Shaping a nanobody against an HPt domain from Chitinophagaceae

A methionine, lying among leucines and a valine on a surface built mostly from helices, marks the site on this target, a histidine-containing phosphotransfer (HPt) domain protein from Chitinophagaceae. Aspartates line one side of the site, and a short stretch bearing lysine, glycine and serines lines another. The binder is a 118-residue nanobody. Nothing here has been measured: the structures and the effects on binding all come from computational prediction.

Target sequence: MAGTNNYDLSLLEQLDDKSALLDVLDLFLKDTPEQVRQLALSTRAGEWESVSELAHKLKGSLSMLQAKSLVNQLASIEKTAKSAEDKTPIAGWVVEVEATFEVFRAELTKEVNMIRKEIG

Starting nanobody: QVQLQESGGGLVQPGGSLRLSCIASGRPDDILLIGWFRQVPGKERTFVSGIMWNNGNTYYVNSVKGRFTISRDRAKNTVYLQMNSLKPEDTAVYYCAALGFGEAGLYWGQGTQVTVSS

This is the structural model for those sequences.
Amino acid sequence: MAGTNNYDLSLLEQLDDKSALLDVLDLFLKDTPEQVRQLALSTRAGEWESVSELAHKLKGSLSMLQAKSLVNQLASIEKTAKSAEDKTPIAGWVVEVEATFEVFRAELTKEVNMIRKEIG
Amino acid sequence: QVQLQESGGGLVQPGGSLRLSCIASGRPDDILLIGWFRQVPGKERTFVSGIMWNNGNTYYVNSVKGRFTISRDRAKNTVYLQMNSLKPEDTAVYYCAALGFGEAGLYWGQGTQVTVSS
Repeated sequence: MAGTNNYDLSLLEQLDDKSALLDVLDLFLKDTPEQVRQLALSTRAGEWESVSELAHKLKGSLSMLQAKSLVNQLASIEKTAKSAEDKTPIAGWVVEVEATFEVFRAELTKEVNMIRKEIG
Repeated sequence: QVQLQESGGGLVQPGGSLRLSCIASGRPDDILLIGWFRQVPGKERTFVSGIMWNNGNTYYVNSVKGRFTISRDRAKNTVYLQMNSLKPEDTAVYYCAALGFGEAGLYWGQGTQVTVSS
């Protein structure tokens, strides 16, 4: 059931304030695309410490939206960049993250726009 | 991981004031929004007030608007809740809570008791 939606806003809804929810989502949508881009650039450059740090940060941000597929992919990237001898799977995993994130971003943007129209 | 420590609770008469503090440590740079929930025994925790860490935007549940003021000191990683014109229905355990990077959910403090009674 959760796999039919790329996100779940129930954590943010605990704030019981639509403007707080929108402010958090706006910040997320502002910051995360650049972090995904930097993850891809650092992976191509073999900068594994940076890859691990970016994956960790993105994992945290996406966890609050319960984006389980992205969170799991980023956890694998983070762990492998940090401690595995063989880093070669990371490039493919990052490509998958990029593709999944663009779908997620589009759907979340539509949700944010709908919420903003409802209150405004 | 973010760690939160509250202080400032106590016993106060109706109409009185208290100031709650919450110090964030561990990974305070990961905080997106921080604030306060409260819990009356037998009920779930409910949102009271919050502040966006980076831009300072504030949020209040209707029952506390005009009476409570949230503020932050970013240099000290501290959030304050100034509670004025306190009423018996404000009696609760107040929890500091932070939304930020993590596996899921909010980070919580241990709670501080506020009792408004004659």

Numbering runs sequentially along each chain and follows no antibody convention. In the starting model, the binder's CDR3 places Leu99 against target Leu11, Leu12, Val24 and Met64, with Phe101 over target Gly60 and Ser61. From CDR2, Asn57 and Tyr59 hydrogen-bond to target Asp23. Leu33 of CDR1 and Phe47 of the framework meet target Leu15, while framework Phe37 meets target Gln14. Each step alters the nanobody and is compared with the baseline, the best design up to that point.

Step 1. The R27L variant's predicted affinity for the target is maintained. Arg27, in CDR1, hydrogen-bonds to target His56, whereas leucine cannot make that bond and finds no lasting partner. The bond seems dispensable, perhaps because an exposed polar pair gains little over bonding to water. The baseline keeps Arg27.

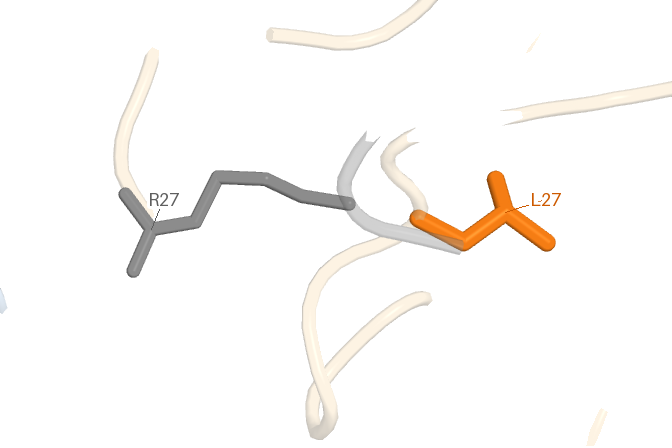
R27L, with the old binder overlaid on the new pose, the old side chain gray and the new one orange; target residues, blue in these close-ups, are too distant to appear here. Here and below, any dashes link polar atoms that lie close in one sampled model; only those that persist from model to model count as bonds in the text.

Step 2. L33V probably leaves the binder holding the target just as tightly in the model. The shorter valine still reaches target Leu15 from CDR1, as leucine does, and binder Leu106 picks up target Gln14. A smaller hydrophobic group appears sufficient here, but it offers no advantage and is not adopted.

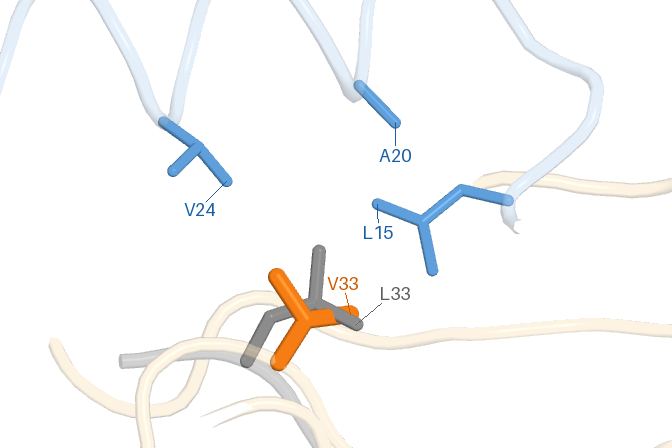
L33V beside target Leu15, Ala20 and Val24.

Step 3. L33G is expected to weaken the complex greatly. With no side chain left to cover target Leu15, the binder can no longer be placed reliably. Set against the valine result, this suggests that position 33 needs some nonpolar bulk, although glycine may also loosen CDR1. Leu33 stays.

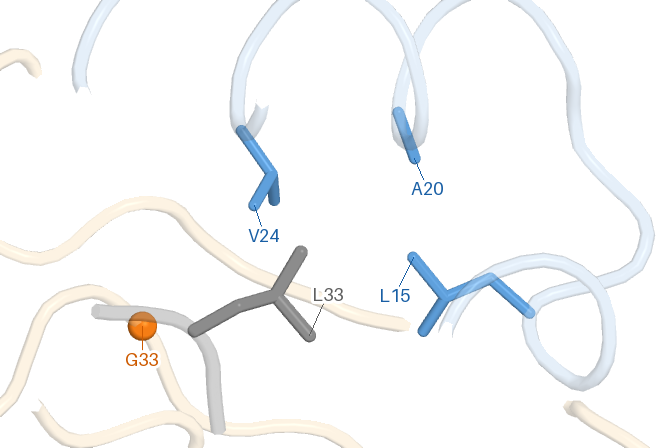
L33G with target Leu15, Ala20 and Val24.

Step 4. The L99N variant's computed affinity falls sharply. Leu99 of CDR3 sits in the hydrophobic cluster of target Leu11, Leu12, Val24 and Met64, and with asparagine no dependable complex emerges. The two side chains are similar in size, so the likely problem is an amide shedding its water to lie among groups that offer it little hydrogen bonding. The baseline is unchanged.

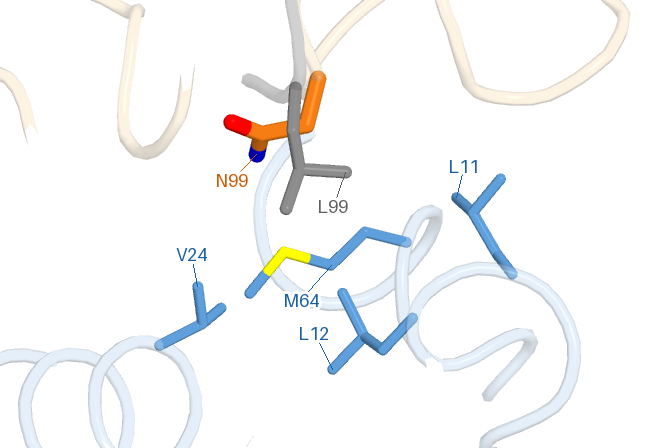
L99N, superimposed on the earlier pose, among target Leu11, Leu12, Val24 and Met64.

Step 5. Together, N54Q, N57D and G100S are predicted to leave the binder holding the target far less tightly. In the baseline, Asn54 of CDR2 grazes target Leu27, Asn57 hydrogen-bonds to target Asp23, and Gly100 of CDR3 brushes target Gly60. The variant's position is uncertain. N57D is a reasonable suspect, since it sets one carboxylate against another, but the three effects cannot be separated. None is carried forward.

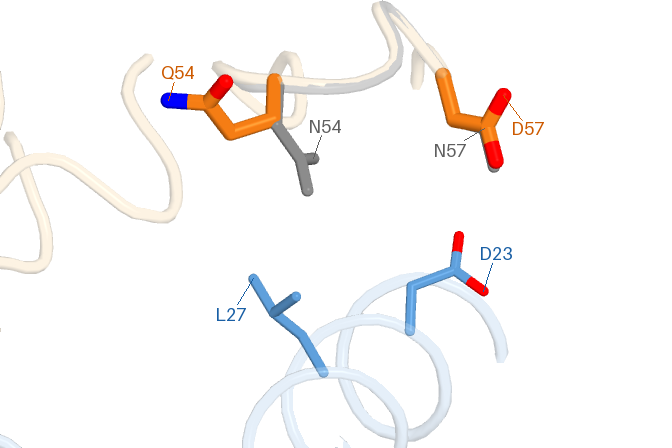
N57D and N54Q, overlaid on the earlier pose, near target Asp23 and Leu27.

Step 6. G102Q is expected to leave the strength of the complex unchanged. Gly102 of CDR3 skims target Gly60 and Ser63, and glutamine makes similarly faint contact with target His56, Lys57 and Gly60. Binder Ala104 gains target Met64 and Leu106 gains target Gln14, to no net benefit. There seems to be room for a long side chain here, but the baseline retains glycine.

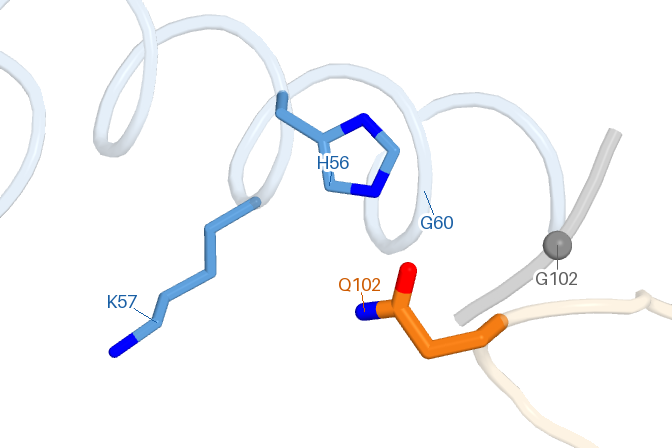
G102Q alongside target His56, Lys57 and Gly60.

Step 7. With L33I, G102S and G105K, predicted affinity decreases. Ile33 keeps the contact with target Leu15, while in CDR3 Ser102 remains only loosely against target Gly60, and Lys105, like the glycine it replaces, hardly meets target Leu11. Binder Ala104 gains target Ser63 and Leu106 gains target Gln14, but Leu99 loses target Val24 and Phe101 loses target Ser61. A less snug CDR3 may account for the decline, though no single substitution can be blamed. All three are dropped.

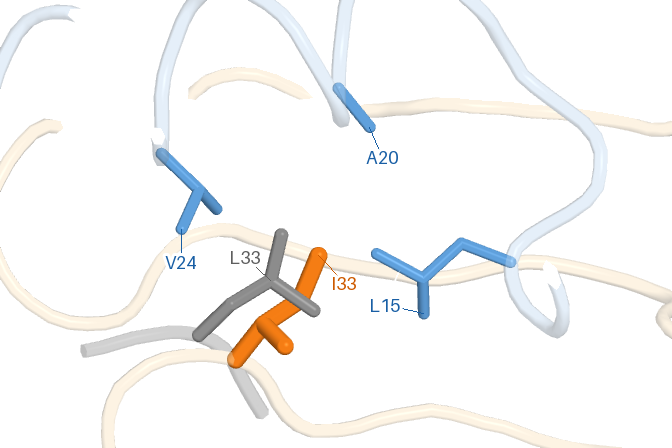
L33I next to target Leu15, Ala20 and Val24.

Step 8. M52W probably leaves the binder far more weakly bound, according to the prediction. Met52 of CDR2 lies against target Asp23 and Val24, and the tryptophan variant has no trustworthy binding geometry. A large, rigid indole presumably cannot fit where a flexible methionine lies along the helix. Met52 remains in the baseline.

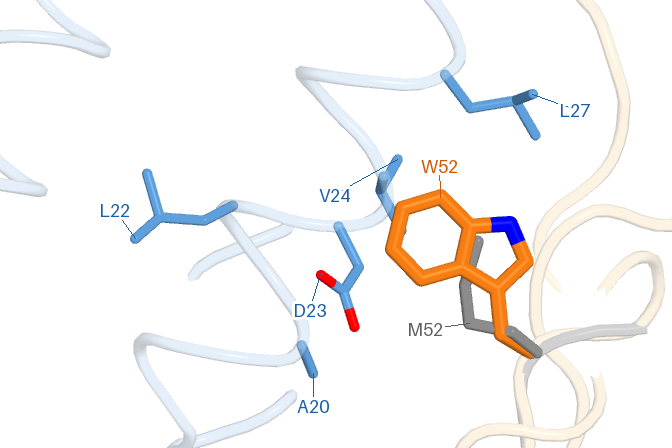
M52W, placed in the earlier pose, with target Ala20, Leu22, Asp23, Val24 and Leu27.

Step 9. G100V is expected to strengthen the complex. Gly100 only brushes target Gly60, and valine makes an equally light contact with target Met64. Around it the interface shifts: binder Phe47 gains target Asp16 and Met52 gains target Leu27, while Leu99 loses target Leu11, Phe101 loses target Ser61, and Tyr59 stops packing against target Asp23 but keeps its hydrogen bond. These trades do not clearly explain the gain; a branched residue may help by restraining CDR3. This variant becomes the baseline.

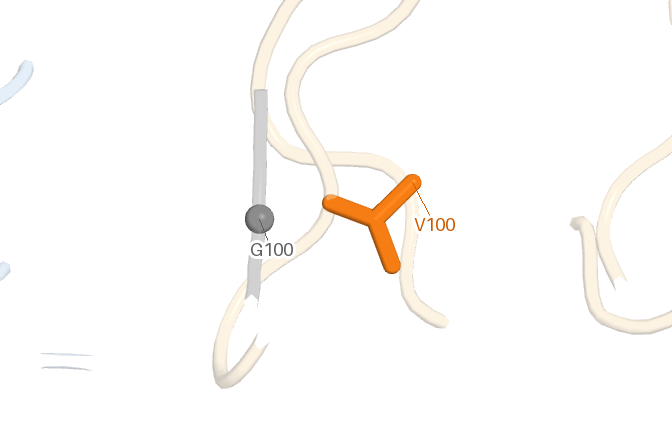
G100V, with no target residue near enough to be drawn.

Step 10. The modelled affinity of the L32V, Y59Q and L106E variant drops steeply. Beforehand, Leu32 of CDR1 lightly touches target Val24 and Leu27, and Leu106 of CDR3 grazes target Leu11 and Gln14. Tyr59 of CDR2 lies across target Asp17, Ser19 and Ala20 while bonding to Asp23. The variant cannot be positioned with any assurance. Losing that broad ring could be costly, as could bringing a charge near target Leu11, but neither is tested alone. The set is discarded.

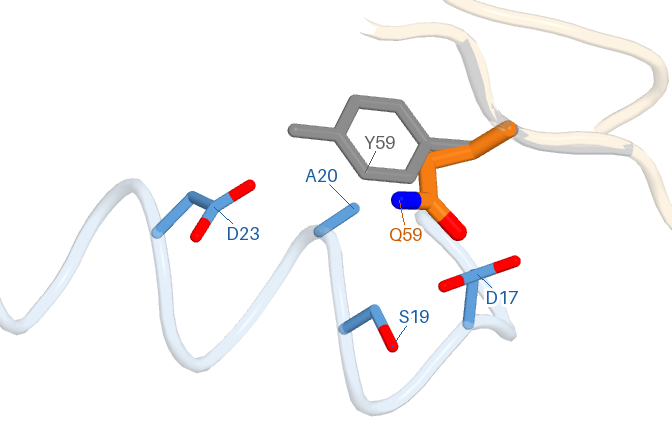
Y59Q, superimposed on the earlier pose, facing target Asp17, Ser19, Ala20 and Asp23.

Step 11. E103I is predicted to loosen the binder's hold on the target. Glu103 of CDR3 makes glancing contact with target Gly60 and Met64, and isoleucine makes none that persists. Binder Met52 loses target Asp23 and Leu27, and Phe47 loses target Asp16, although Leu32 gains target Met64, Tyr59 regains packing with target Asp23 and Leu99 regains target Leu11. The added hydrophobic group apparently has nothing to bury itself against and may unsettle the loop. Glu103 is kept.

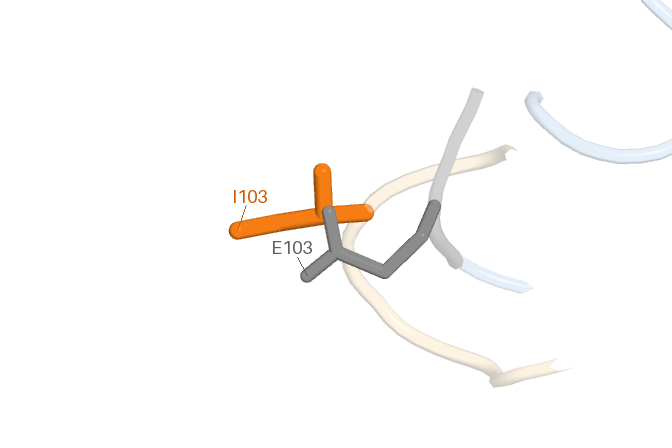
E103I, with the old binder overlaid on the new pose and no target residue within drawing distance.

Step 12. F101S is expected to leave the complex about as stable as before. In this baseline the CDR3 ring rests against target Asp31 and Lys57, whereas serine just reaches target Ser61 and Met64. The ring's contacts evidently count for little, perhaps because its partners are charged residues that gain little from being covered. The baseline continues with Phe101.

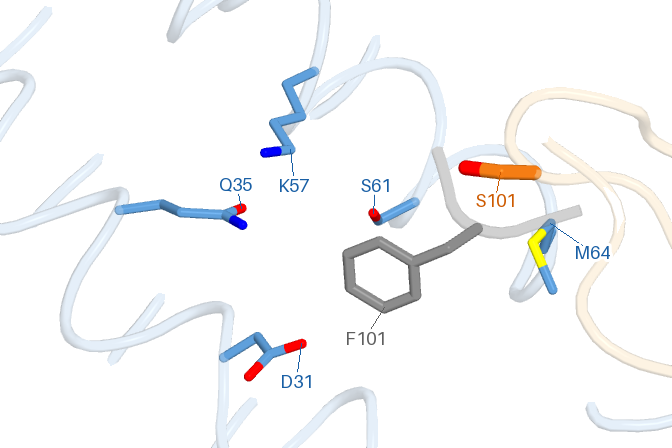
F101S with target Asp31, Gln35, Lys57, Ser61 and Met64.

Step 13. The L33F variant's predicted affinity holds steady. Phenylalanine takes over leucine's contact with target Leu15. Binder Met52 trades target Leu27 for Val24, Leu99 recovers target Leu11, and Phe101 recovers target Ser61. With valine and phenylalanine both tolerated, position 33 seems to need a hydrophobic side chain more than an exact shape. Leucine is retained.

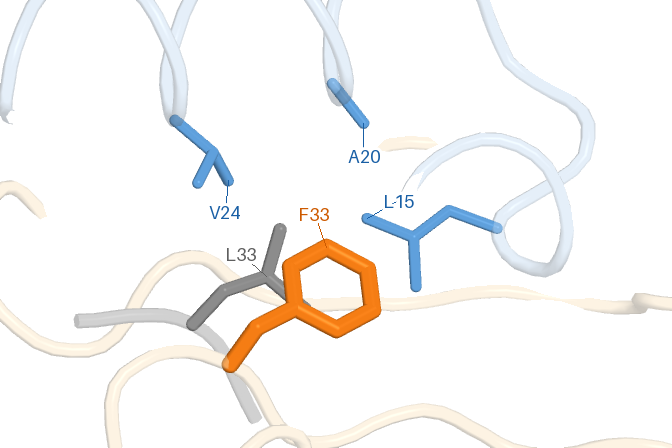
L33F near target Leu15, Ala20 and Val24.

Step 14. G102H probably leaves binding just as tight, as modelled. Glycine lies loosely by target Lys57, Gly60 and Ser61, while histidine leans against Lys57 and hydrogen-bonds to its backbone. Binder Leu99 gains target Leu11 and Leu106 gains target Gln14, but Phe101 loses target Lys57 and Met52 loses target Asp23. The histidine may simply be replacing its neighbor's contact, so the new bond brings no net gain. It is not adopted.

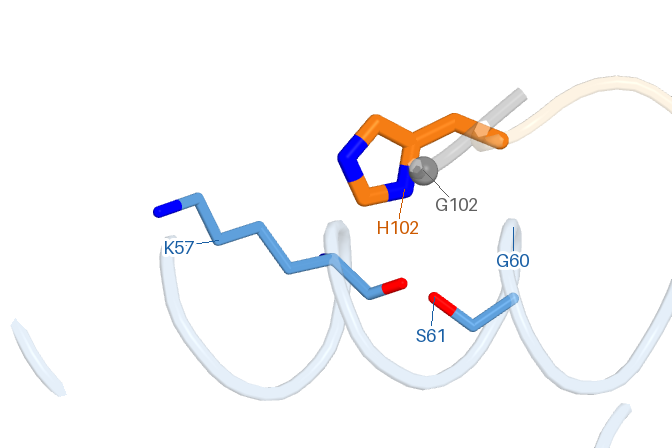
G102H beside target Lys57, Gly60 and Ser61.

Step 15. L99Q is expected to weaken the complex severely. Leu99 here contacts target Leu12, Val24 and Met64, and glutamine leaves the binder without a credible placement. The extra methylene does not rescue the amide, which supports polarity, more than short reach, as the trouble with asparagine. Leu99 stays.

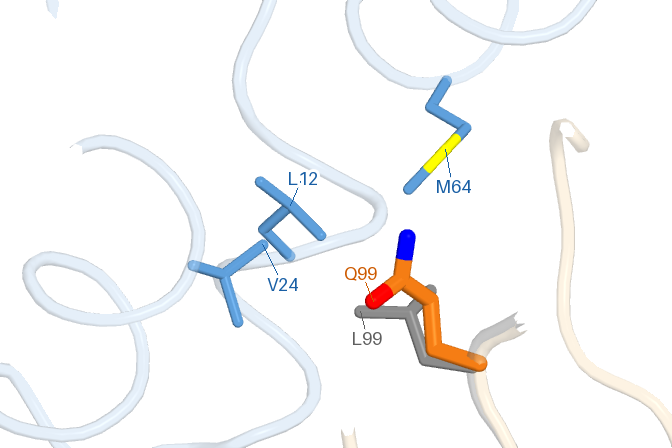
L99Q, overlaid on the earlier pose, among target Leu12, Val24 and Met64.

Step 16. With L32V, M52L and A104V, computed affinity increases. Val32 of CDR1 settles against target Val24, which leucine only grazes. Leu52 of CDR2 keeps methionine's contact with target Leu27 and gives up Asp23. In CDR3, Val104 sits firmly against target Ser63, where alanine merely skims the area. Binder Leu99 also regains target Leu11, and Phe101 gains target Gly60 and Ser61. Compact aliphatic groups seem to let the loops seat more closely, though the credit belongs to the set. The presence of L32V also suggests that it does not by itself explain step 10. All three enter the baseline.

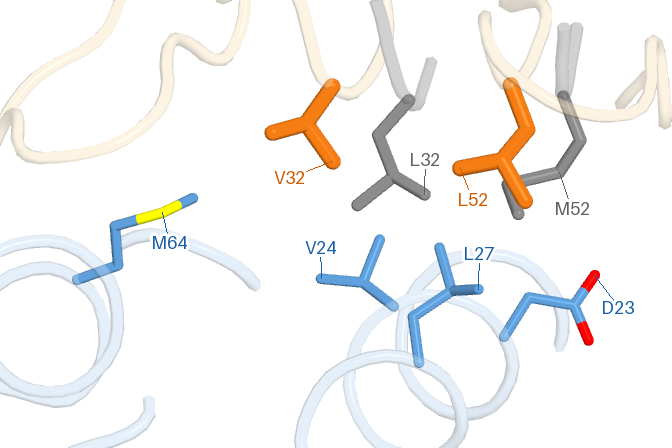
M52L and L32V with target Asp23, Val24, Leu27 and Met64.

Step 17. G105A is predicted to leave the binder holding the target more tightly. Glycine and alanine at this CDR3 position both make only marginal contact with target Leu11, so the contacts do not account for the improvement. As with G100V, replacing glycine may reduce the flexibility that the loop must give up on binding. Ala105 joins the baseline.

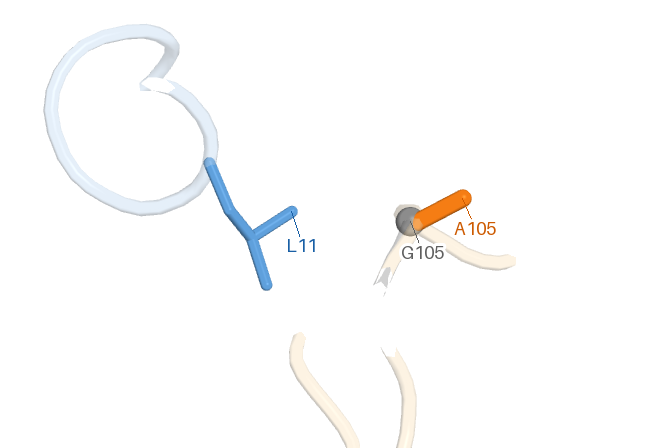
G105A next to target Leu11.

Step 18. G102S is expected to weaken the complex. Glycine lightly touches target Gly60, Ser63 and Met64, and serine presses more closely on Gly60, so closer contact is no guarantee of benefit. Size alone is an unlikely cause, since glutamine and histidine are tolerated in earlier baselines. Serine, also present in step 7, may favor a different loop shape, or the remodelled CDR3 may be less forgiving. Gly102 is kept.

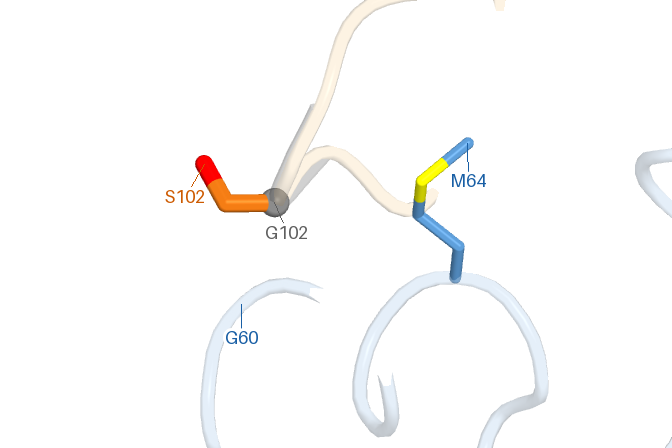
G102S near target Gly60 and Met64.

Step 19. The L99P variant's predicted affinity is greatly reduced. Leu99 spans target Leu11, Leu12, Val24 and Met64, and with proline no reliable complex is found. Proline is nonpolar, but its ring probably cannot reach into the cluster and may distort the start of CDR3. Taken with the two amides, this suggests that the position needs both hydrophobicity and leucine-like shape. The baseline stands.

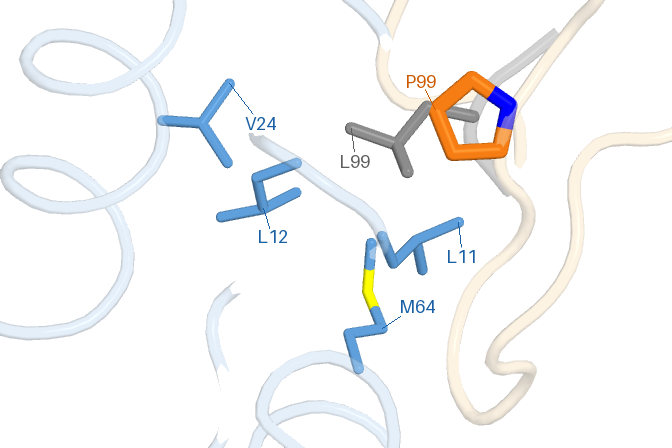
L99P, placed in the earlier pose, among target Leu11, Leu12, Val24 and Met64.

The best design overall is the one from step 17, carrying L32V, M52L, G100V, A104V and G105A. Its interface is modelled with confidence, and it is predicted to bind far better than the starting nanobody.

Final nanobody: QVQLQESGGGLVQPGGSLRLSCIASGRPDDIVLIGWFRQVPGKERTFVSGILWNNGNTYYVNSVKGRFTISRDRAKNTVYLQMNSLKPEDTAVYYCAALVFGEVALYWGQGTQVTVSS

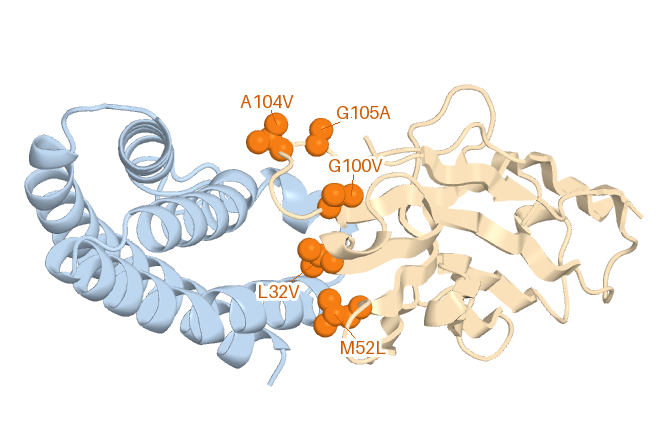
The whole final complex, with the target pale blue, the binder pale orange and the side chains that differ from the start shown as orange spheres.

For this target, the predictions favor a closely fitted hydrophobic center. Binder Leu99 fills the patch formed by target Leu11, Leu12, Val24 and Met64, and neither an amide nor proline can stand in for it. Position 33 needs a nonpolar side chain over target Leu15, with latitude in size but not down to glycine. Position 52 suits leucine or methionine near target Val24 and Leu27, while tryptophan should be avoided. Valines at 32 and 104, against target Val24 and Ser63, are favored in combination with Leu52.

At the acidic edge, the predictions favor keeping binder Asn57 and Tyr59 as hydrogen-bond partners for target Asp23, and Leu106 beside target Leu11 and Gln14. Carboxylates at 57 or 106 look risky, although that evidence comes only from combined substitutions. Within CDR3, valine at 100 and alanine at 105 are preferred to glycine, possibly for their effect on the loop, whereas serine at 102 and isoleucine at 103 are disfavored. Contacts toward target His56 and Lys57 can be gained or lost with little predicted effect, so the models favor preserving the hydrophobic center and refining the loops around it.